# Exploring an antibody interface with Death-on-curing protein

The target is Death-on-curing protein from Pseudomonadota: MGEVTEPVWIEAELALAIHDRQLAEHGGPIGVRDAAALESALGRPRNQWAYGESDLCALAAAYAYGVARNHPFTDGNKRTAWVLARLFLALNNVQVGFAPEDAIQMVLALASGSLGEGEVARWFKARLS

The starting antibody Fv, with heavy (HC) and light (LC) chains each numbered sequentially, is: VH: EVQLVESGGGLVQPGGSLRLSCAASGFTFSDYPISWVRQAPGKGLEWVSVIEVGGNTHYADSVKGRFTISRHNSKNTLYLQMNSLRAEDTAVYYCARVIQRAFVWGQGTTVTVSS VL: DIVMTQSPSFLSASVGDRVTITCRASQGVSKYLAWYQQKPGKAPKLLIYAASKLFSGVPSRFSGSGSGTEFTLTISSLQPEDFATYYCQQMYGTPFATFGQGTKLEIK

Modelled complex:
Amino acid sequence: MGEVTEPVWIEAELALAIHDRQLAEHGGPIGVRDAAALESALGRPRNQWAYGESDLCALAAAYAYGVARNHPFTDGNKRTAWVLARLFLALNNVQVGFAPEDAIQMVLALASGSLGEGEVARWFKARLS
Amino acid sequence: EVQLVESGGGLVQPGGSLRLSCAASGFTFSDYPISWVRQAPGKGLEWVSVIEVGGNTHYADSVKGRFTISRHNSKNTLYLQMNSLRAEDTAVYYCARVIQRAFVWGQGTTVTVSS
Amino acid sequence: DIVMTQSPSFLSASVGDRVTITCRASQGVSKYLAWYQQKPGKAPKLLIYAASKLFSGVPSRFSGSGSGTEFTLTISSLQPEDFATYYCQQMYGTPFATFGQGTKLEIK
């Protein structure tokens, strides 16, 4: 009967830095398109945890889904969504293993809207090391 | 140490207004939904309002349209603007942060609505 | 609205006794039930969340169980400082949260 450990969260400053790196590496127009959409995306996993979600893969999926679907940036939303989810898991000592081809396929499915938040969570869960 | 300290309570006539404040310290205020919960004298607990991370708000039916919850994250302060007060709004008002579908409570401030 | 009903409303017990308080929800609330202790003139203190998880700093003599519609709070060996009113609370459905009417525990 243990105490639930609160996750290490990704702050807005870190999310912005990650997005800047994605544009520097892959190109695309810079900037935040909708600051409220970014705040909402970053708040999604925090609200989920406050409301009883303790599965780190589910919280990582919330980051990815929030950014990919809310489109807070002018460009690079899909790559940023993917990187934020992985970073959240890493900050919370969760290792995931995947073939590069599987990751590309998941990111494309998330980007097209064909992959739901629960499916992203299950994708991570299936790949826990 | 984690603290939530309410203030702004007092005596007010029916139809009047009050603004309650809740000062937070010892935790990152912006990371949590924060709620108001009240307790009428000698009675049980009643949820009043919540403001979520990102700004979405929800209200109990009994206060909807009369009360407004807000937060100022840089000041670590939660507010409750109470308008059109009624005798049945008389209570101790607590602010509370929401953790894992439970409340962690402040100290409370007393509001008395009486002629 | 989801109504939470506690039993008993009053309980008198001696130091060292095992005490059980029951909370019933008018509809299923899964595991989203919390227990609070409130002493006169003080704010409630969180004891149990998620039906059975002990909050930080709460003595291990407190435990919770149940899911769905029936929940219990147990104090395994009652201490003098446990004299208080106990509330259960759901945060599953509408409204956002509702509380039981309370159980006043008196120490003989």

All structures and effects here are computed, with each outcome drawn from comparing predicted interfaces and none from measurement.

## CDR-H1 and CDR-L3

HC Phe29, in CDR-H1, has no consistent contact with the target. Does leucine in place of Phe29 reduce predicted binding? No, it increases it, and this variant becomes the reference. Leucine makes no steady contact either, so the contacts leave the gain unexplained.

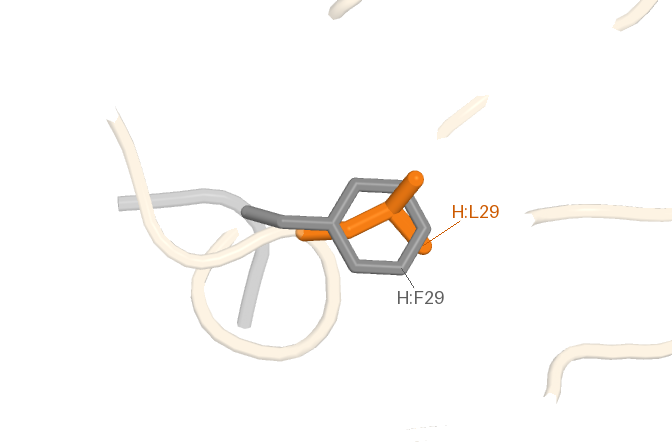
Leucine in place of HC Phe29, with the old side chain gray and the new one orange; target residues, blue in these close-ups, are too distant to appear. In every panel, a dashed line is a polar contact in that particular model; the text goes by what most predictions agree on, which may be fewer bonds.

HC Tyr32 lies against the target's Glu6 and hydrogen-bonds to it. Is the variant with glutamate in place of Tyr32 predicted to be the better binder? No, it is predicted to be far worse, with no reliable placement on the target. Trading a hydrogen-bonding ring for a negative charge beside Glu6 probably turns attraction into repulsion.

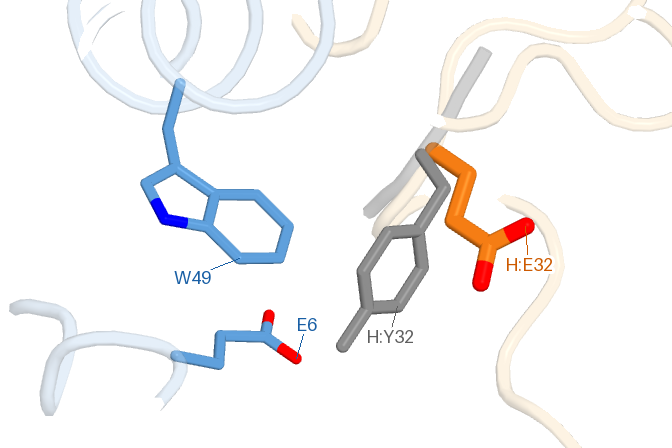
Glutamate in place of HC Tyr32, with target Glu6 and Trp49.

LC Gly93, in CDR-L3, makes no lasting target contact. Would serine in place of Gly93 change predicted binding? Yes, it strengthens it, and the mutation joins the reference. Serine has no steady contact itself, but LC Met91, Thr94 and Pro95 now meet the target's Tyr51, while LC Phe96 leaves it. Replacing flexible glycine may favor a loop shape that cradles the ring better.

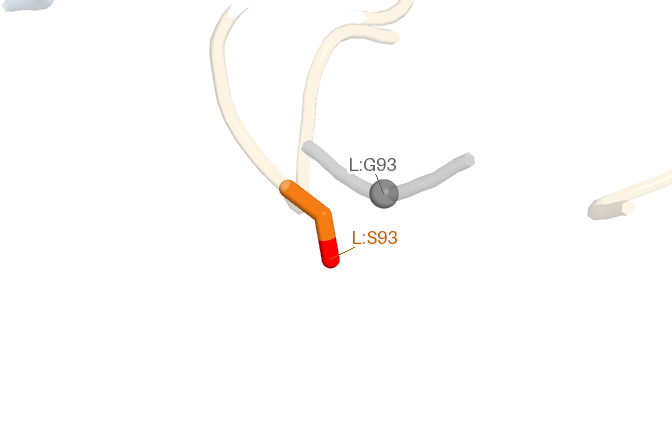
Serine in place of LC Gly93, with no target residue near enough to show.

HC Pro33 rests against the target's Ala50 and Tyr51. Does valine in place of Pro33 reduce predicted binding? Yes, sharply. The antibody sits differently, and valine reaches only Tyr51. With the rest of CDR-H1 as it is, the loop may not accommodate a branched side chain in its original position.

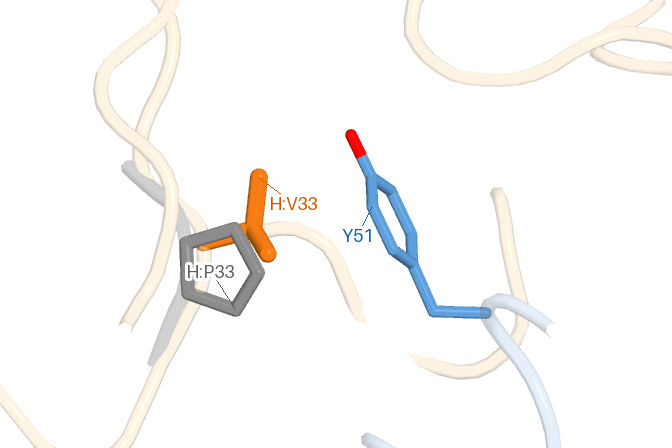
Valine in place of HC Pro33, with target Tyr51.

## CDR-H2 and the light-chain framework

HC Gly54 grazes the target's Glu39, and the framework residue LC Tyr49 leans on target Val4. Is a variant with tyrosine in place of Gly54 and tryptophan in place of Tyr49 predicted to bind better? No, it is predicted to bind worse.

The tryptophan keeps Val4, and the new tyrosine spreads across target Ser40, Gly43, Arg44 and Asn47. However, HC Val53 loses its contact with Arg46 and its backbone hydrogen bond to Asn47, and HC Val98 loses Ala50. The added bulk may push the heavy chain off the target helix, though neither mutation is tested alone.

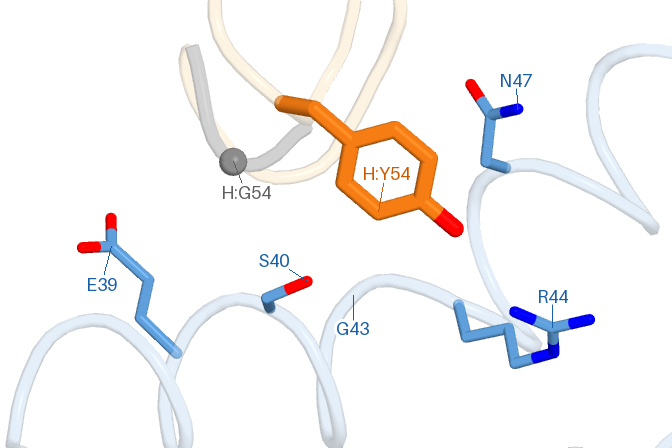
Tyrosine in place of HC Gly54, with target Glu39, Ser40, Gly43, Arg44 and Asn47.

HC Val50 only brushes the target's Tyr51, as HC Gly54 does Glu39. Would arginine in place of Val50, together with leucine in place of Gly54, alter predicted binding? Yes, it becomes much weaker, and no dependable complex emerges. A long, charged side chain near Tyr51 or crowding at position 54 could be responsible.

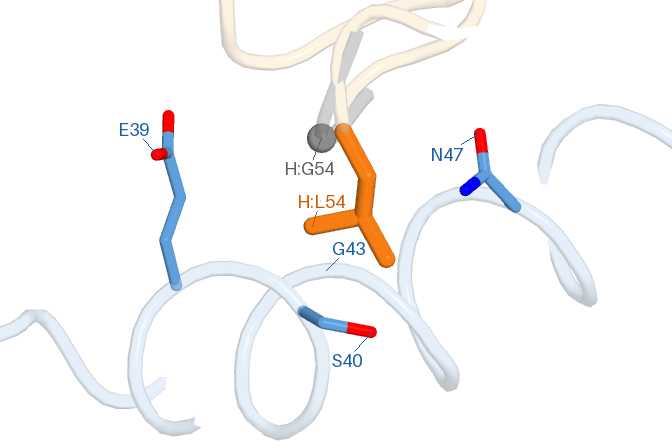
Leucine in place of HC Gly54, with target Glu39, Ser40, Gly43 and Asn47.

## The target's N terminus, Trp49 and Arg46

LC Phe55, in CDR-L2, sits against the target's Val4. Does tyrosine in place of Phe55 reduce predicted binding? No, binding holds, and the reference stays. The ring still meets Val4, and the added hydroxyl appears to find no partner.

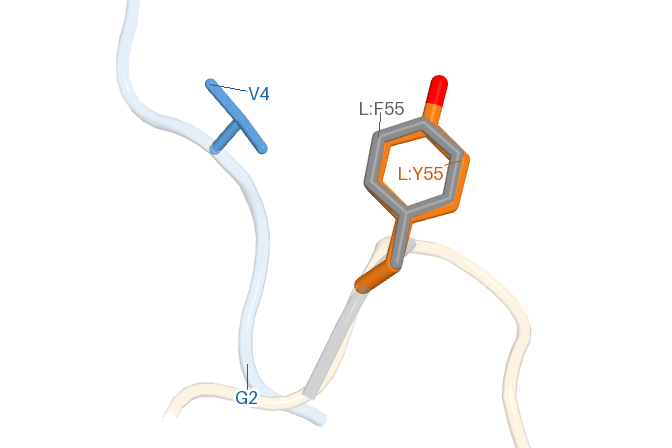
Tyrosine in place of LC Phe55, with target Gly2 and Val4.

Next door, LC Leu54 skims the target's Glu3. Is the variant with isoleucine in place of Leu54 predicted to be better? No, it is comparable and is not kept. Isoleucine makes only glancing contact with Gly2 and Glu3, probably too little for its shape to matter.

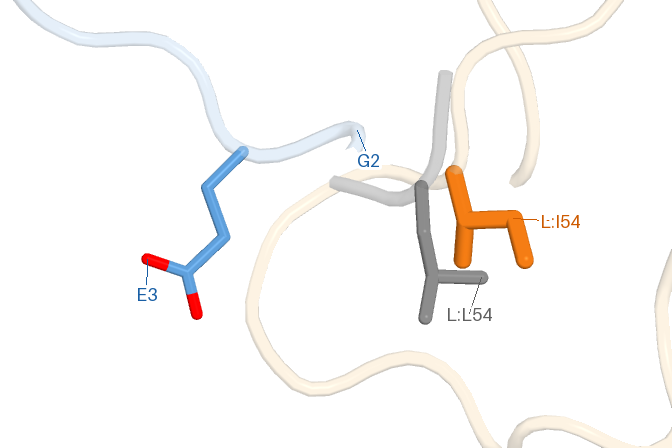
Isoleucine in place of LC Leu54, with target Gly2 and Glu3.

HC Ile99, in CDR-H3, nestles against the target's Trp49. Would threonine in place of Ile99 make a difference to predicted binding? Yes, it weakens it. Threonine still touches Trp49, but LC Tyr49 loses its contact with target Val4. A polar hydroxyl probably suits this greasy spot poorly.

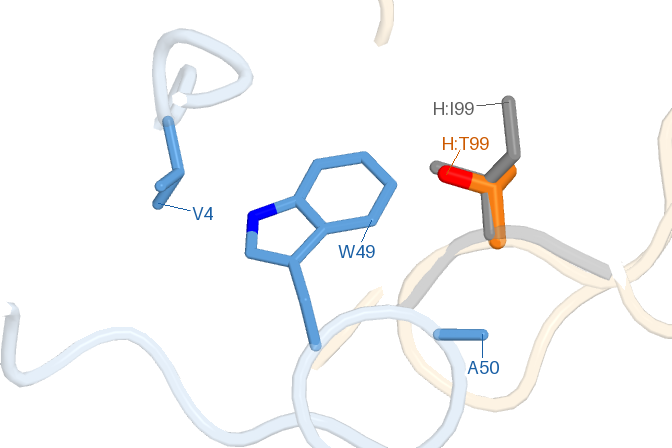
Threonine in place of HC Ile99, with target Val4, Trp49 and Ala50.

HC Asp31 forms a salt bridge with the target's Arg46 but also lies near the like-charged Glu11. Does asparagine in place of Asp31, combined with methionine in place of HC Ile99 at Trp49, reduce predicted binding? No, it holds level, and the reference is unchanged. Methionine preserves the nonpolar contact with Trp49. Asparagine stays against Arg46, shedding both the salt bridge and the repulsion, which may roughly cancel.

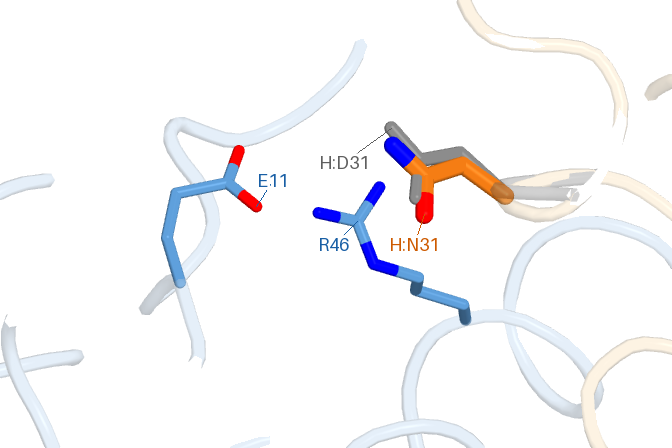
Asparagine in place of HC Asp31, with target Glu11 and Arg46.

LC Tyr49 and LC Phe55 both contact the target's Val4. Is a variant with phenylalanine in place of Tyr49 and leucine in place of Phe55 predicted to be the better binder? No, it is about equal and is set aside. Phenylalanine keeps Val4, while leucine merely grazes Glu3. This edge of the interface seems able to spare both the hydroxyl at 49 and the ring at 55.

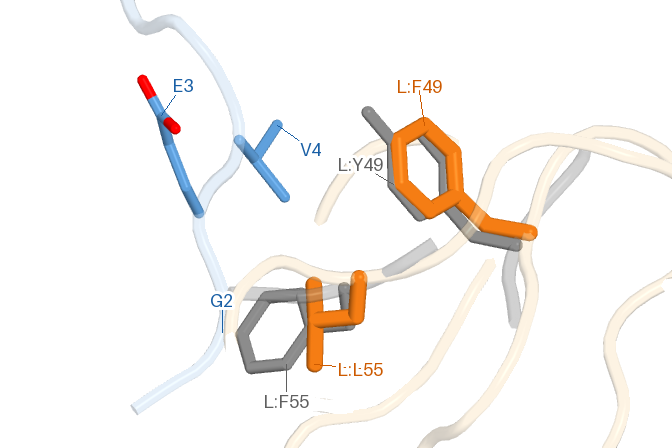
Phenylalanine in place of LC Tyr49 and leucine in place of LC Phe55, with target Gly2, Glu3 and Val4.

## From Tyr51 across to Val4

HC Glu52, in CDR-H2, presses against the target's Tyr51 and hydrogen-bonds to it. Would isoleucine in place of Glu52 change predicted binding? Yes, it is far weaker. Isoleucine still touches Tyr51 but cannot make the hydrogen bond, and the antibody adopts another orientation. That bond likely helps fix the geometry of the complex.

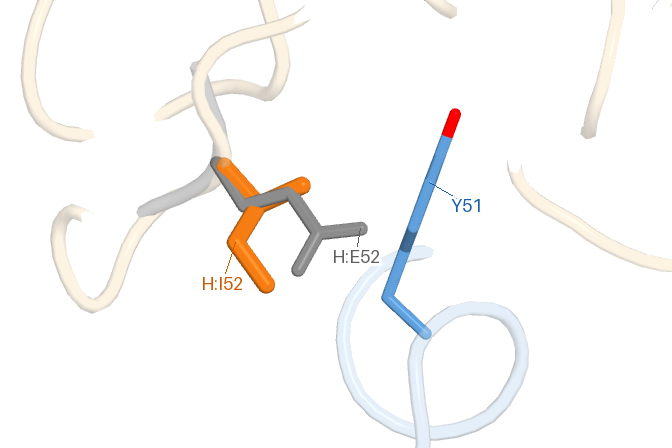
Isoleucine in place of HC Glu52, with target Tyr51.

Back at the target's Trp49, does valine in place of its neighbor HC Ile99 reduce predicted binding? No, binding holds, and isoleucine stays in the reference. Valine keeps the Trp49 contact. Because it is nearly the same shape as threonine, the earlier loss looks like a matter of polarity more than size.

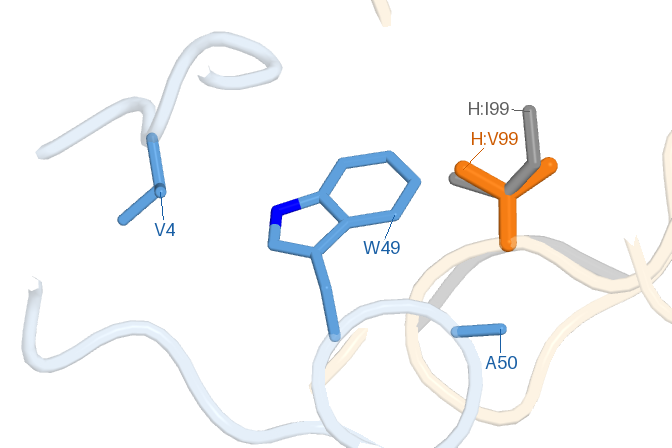
Valine in place of HC Ile99, with target Val4, Trp49 and Ala50.

HC Tyr32 hydrogen-bonds to the target's Glu6, while LC Ser56 just reaches Glu3. Is a variant with phenylalanine in place of both Tyr32 and Ser56 predicted to bind better? No, far worse. The new rings lie against Glu6 and Glu3, respectively, but the hydrogen bond is gone. Its loss is a plausible cause, consistent with the glutamate variant at 32, although the LC mutation may contribute.

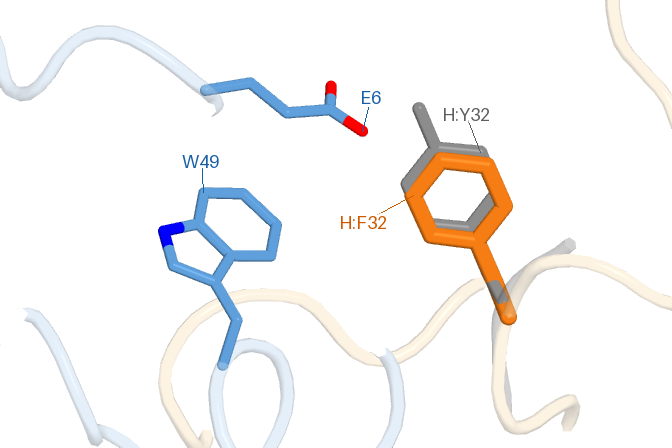
Phenylalanine in place of HC Tyr32, with target Glu6 and Trp49.

HC Asp31 pairs with the target's Arg46 close to Glu11. Would histidine in place of Asp31 shift predicted binding? No, it is essentially unchanged, so the reference stands. Histidine touches Arg46 and hydrogen-bonds to it, again suggesting that the salt bridge is dispensable.

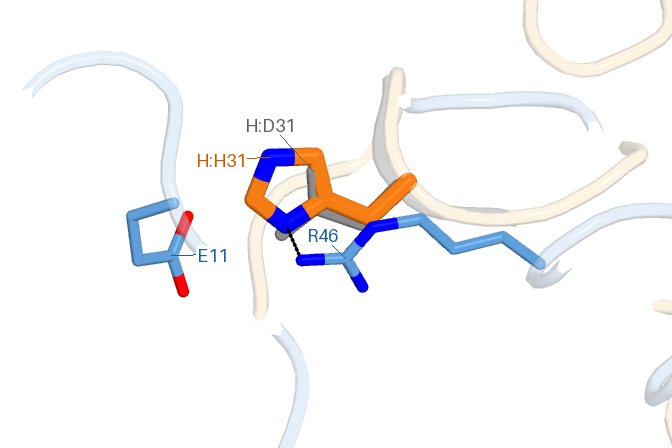
Histidine in place of HC Asp31, with target Glu11 and Arg46.

Besides HC Asp31 at the target's Arg46, CDR-H1 holds HC Pro33 against Ala50 and Tyr51. Does glycine in place of Asp31, together with valine in place of Pro33, reduce predicted binding? No, it increases it, and the pair enters the reference.

Glycine hydrogen-bonds to Arg46 through its backbone and puts no charge near Glu11. Valine contacts Asn47 as well as Ala50 and Tyr51, and HC Gln100 gains a hydrogen bond to the backbone of target Glu53. Valine alone fared badly, so glycine may give the loop the freedom to seat it. Glycine alone is untested.

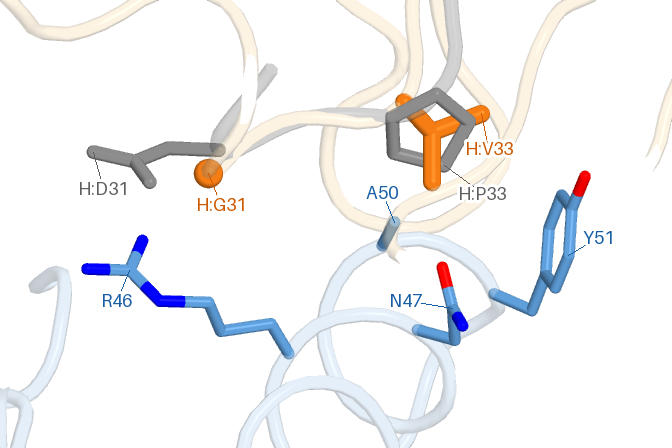
Glycine in place of HC Asp31 and valine in place of HC Pro33, with target Arg46, Asn47, Ala50 and Tyr51.

LC Phe55 still rests on the target's Val4. Is the variant with tryptophan in place of Phe55 predicted to be better? No, it is comparable, and phenylalanine stays. The larger ring keeps Val4, while HC Gln100 loses contact with target Trp49. Extra aromatic surface seems to add little here.

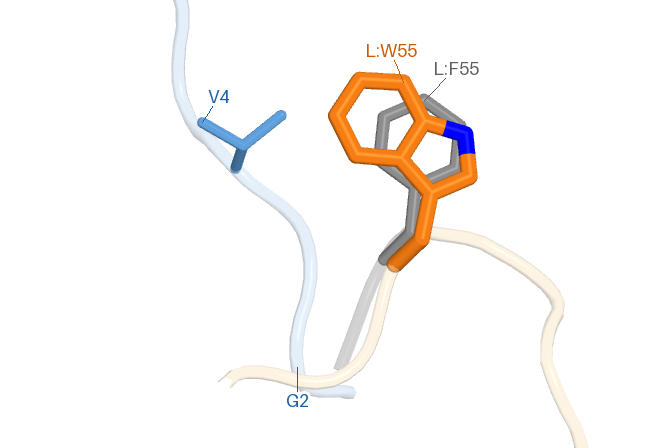
Tryptophan in place of LC Phe55, with target Gly2 and Val4.

## The whole interface

The best design carries HC Leu29, Gly31 and Val33 and LC Ser93. It has a confidently modelled interface and is predicted to bind far better than the starting antibody.

Its sequence is: VH: EVQLVESGGGLVQPGGSLRLSCAASGFTLSGYVISWVRQAPGKGLEWVSVIEVGGNTHYADSVKGRFTISRHNSKNTLYLQMNSLRAEDTAVYYCARVIQRAFVWGQGTTVTVSS VL: DIVMTQSPSFLSASVGDRVTITCRASQGVSKYLAWYQQKPGKAPKLLIYAASKLFSGVPSRFSGSGSGTEFTLTISSLQPEDFATYYCQQMYSTPFATFGQGTKLEIK

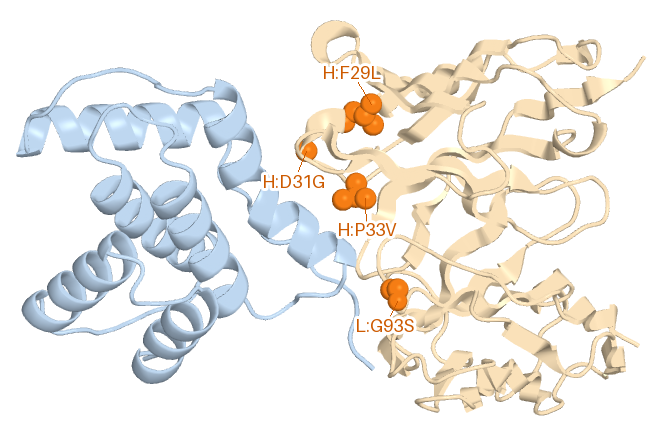
The final complex, with the target pale blue, the antibody pale orange and the mutated side chains as orange spheres.

The predictions favor a binder that surrounds the target's Tyr51. HC Glu52 supplies a hydrogen bond, while HC Val33, Val98 and Arg101 and LC Met91, Thr94 and Pro95 provide close contact. HC Gln100 and Arg101 hydrogen-bond to the target backbone around it. Along the adjoining helix, HC Val53 meets Gly43, Arg46 and Asn47, and HC Arg71 forms a salt bridge with Glu39, though neither position is varied.

Target Glu6 appears to want a hydrogen-bonding tyrosine at HC 32, and target Trp49 a nonpolar side chain at HC 99. HC 31 needs no negative charge, and valine at HC 33 is favored only alongside glycine at 31. The light-chain contacts near target Val4 tolerate several hydrophobic side chains.

The predictions argue against an acid at HC 32, threonine at HC 99 and a nonpolar replacement for HC Glu52. Bulk at HC 54, arginine at HC 50, tryptophan at LC 49 and phenylalanine at LC 56 also deserve caution, though each appears only in a double mutant.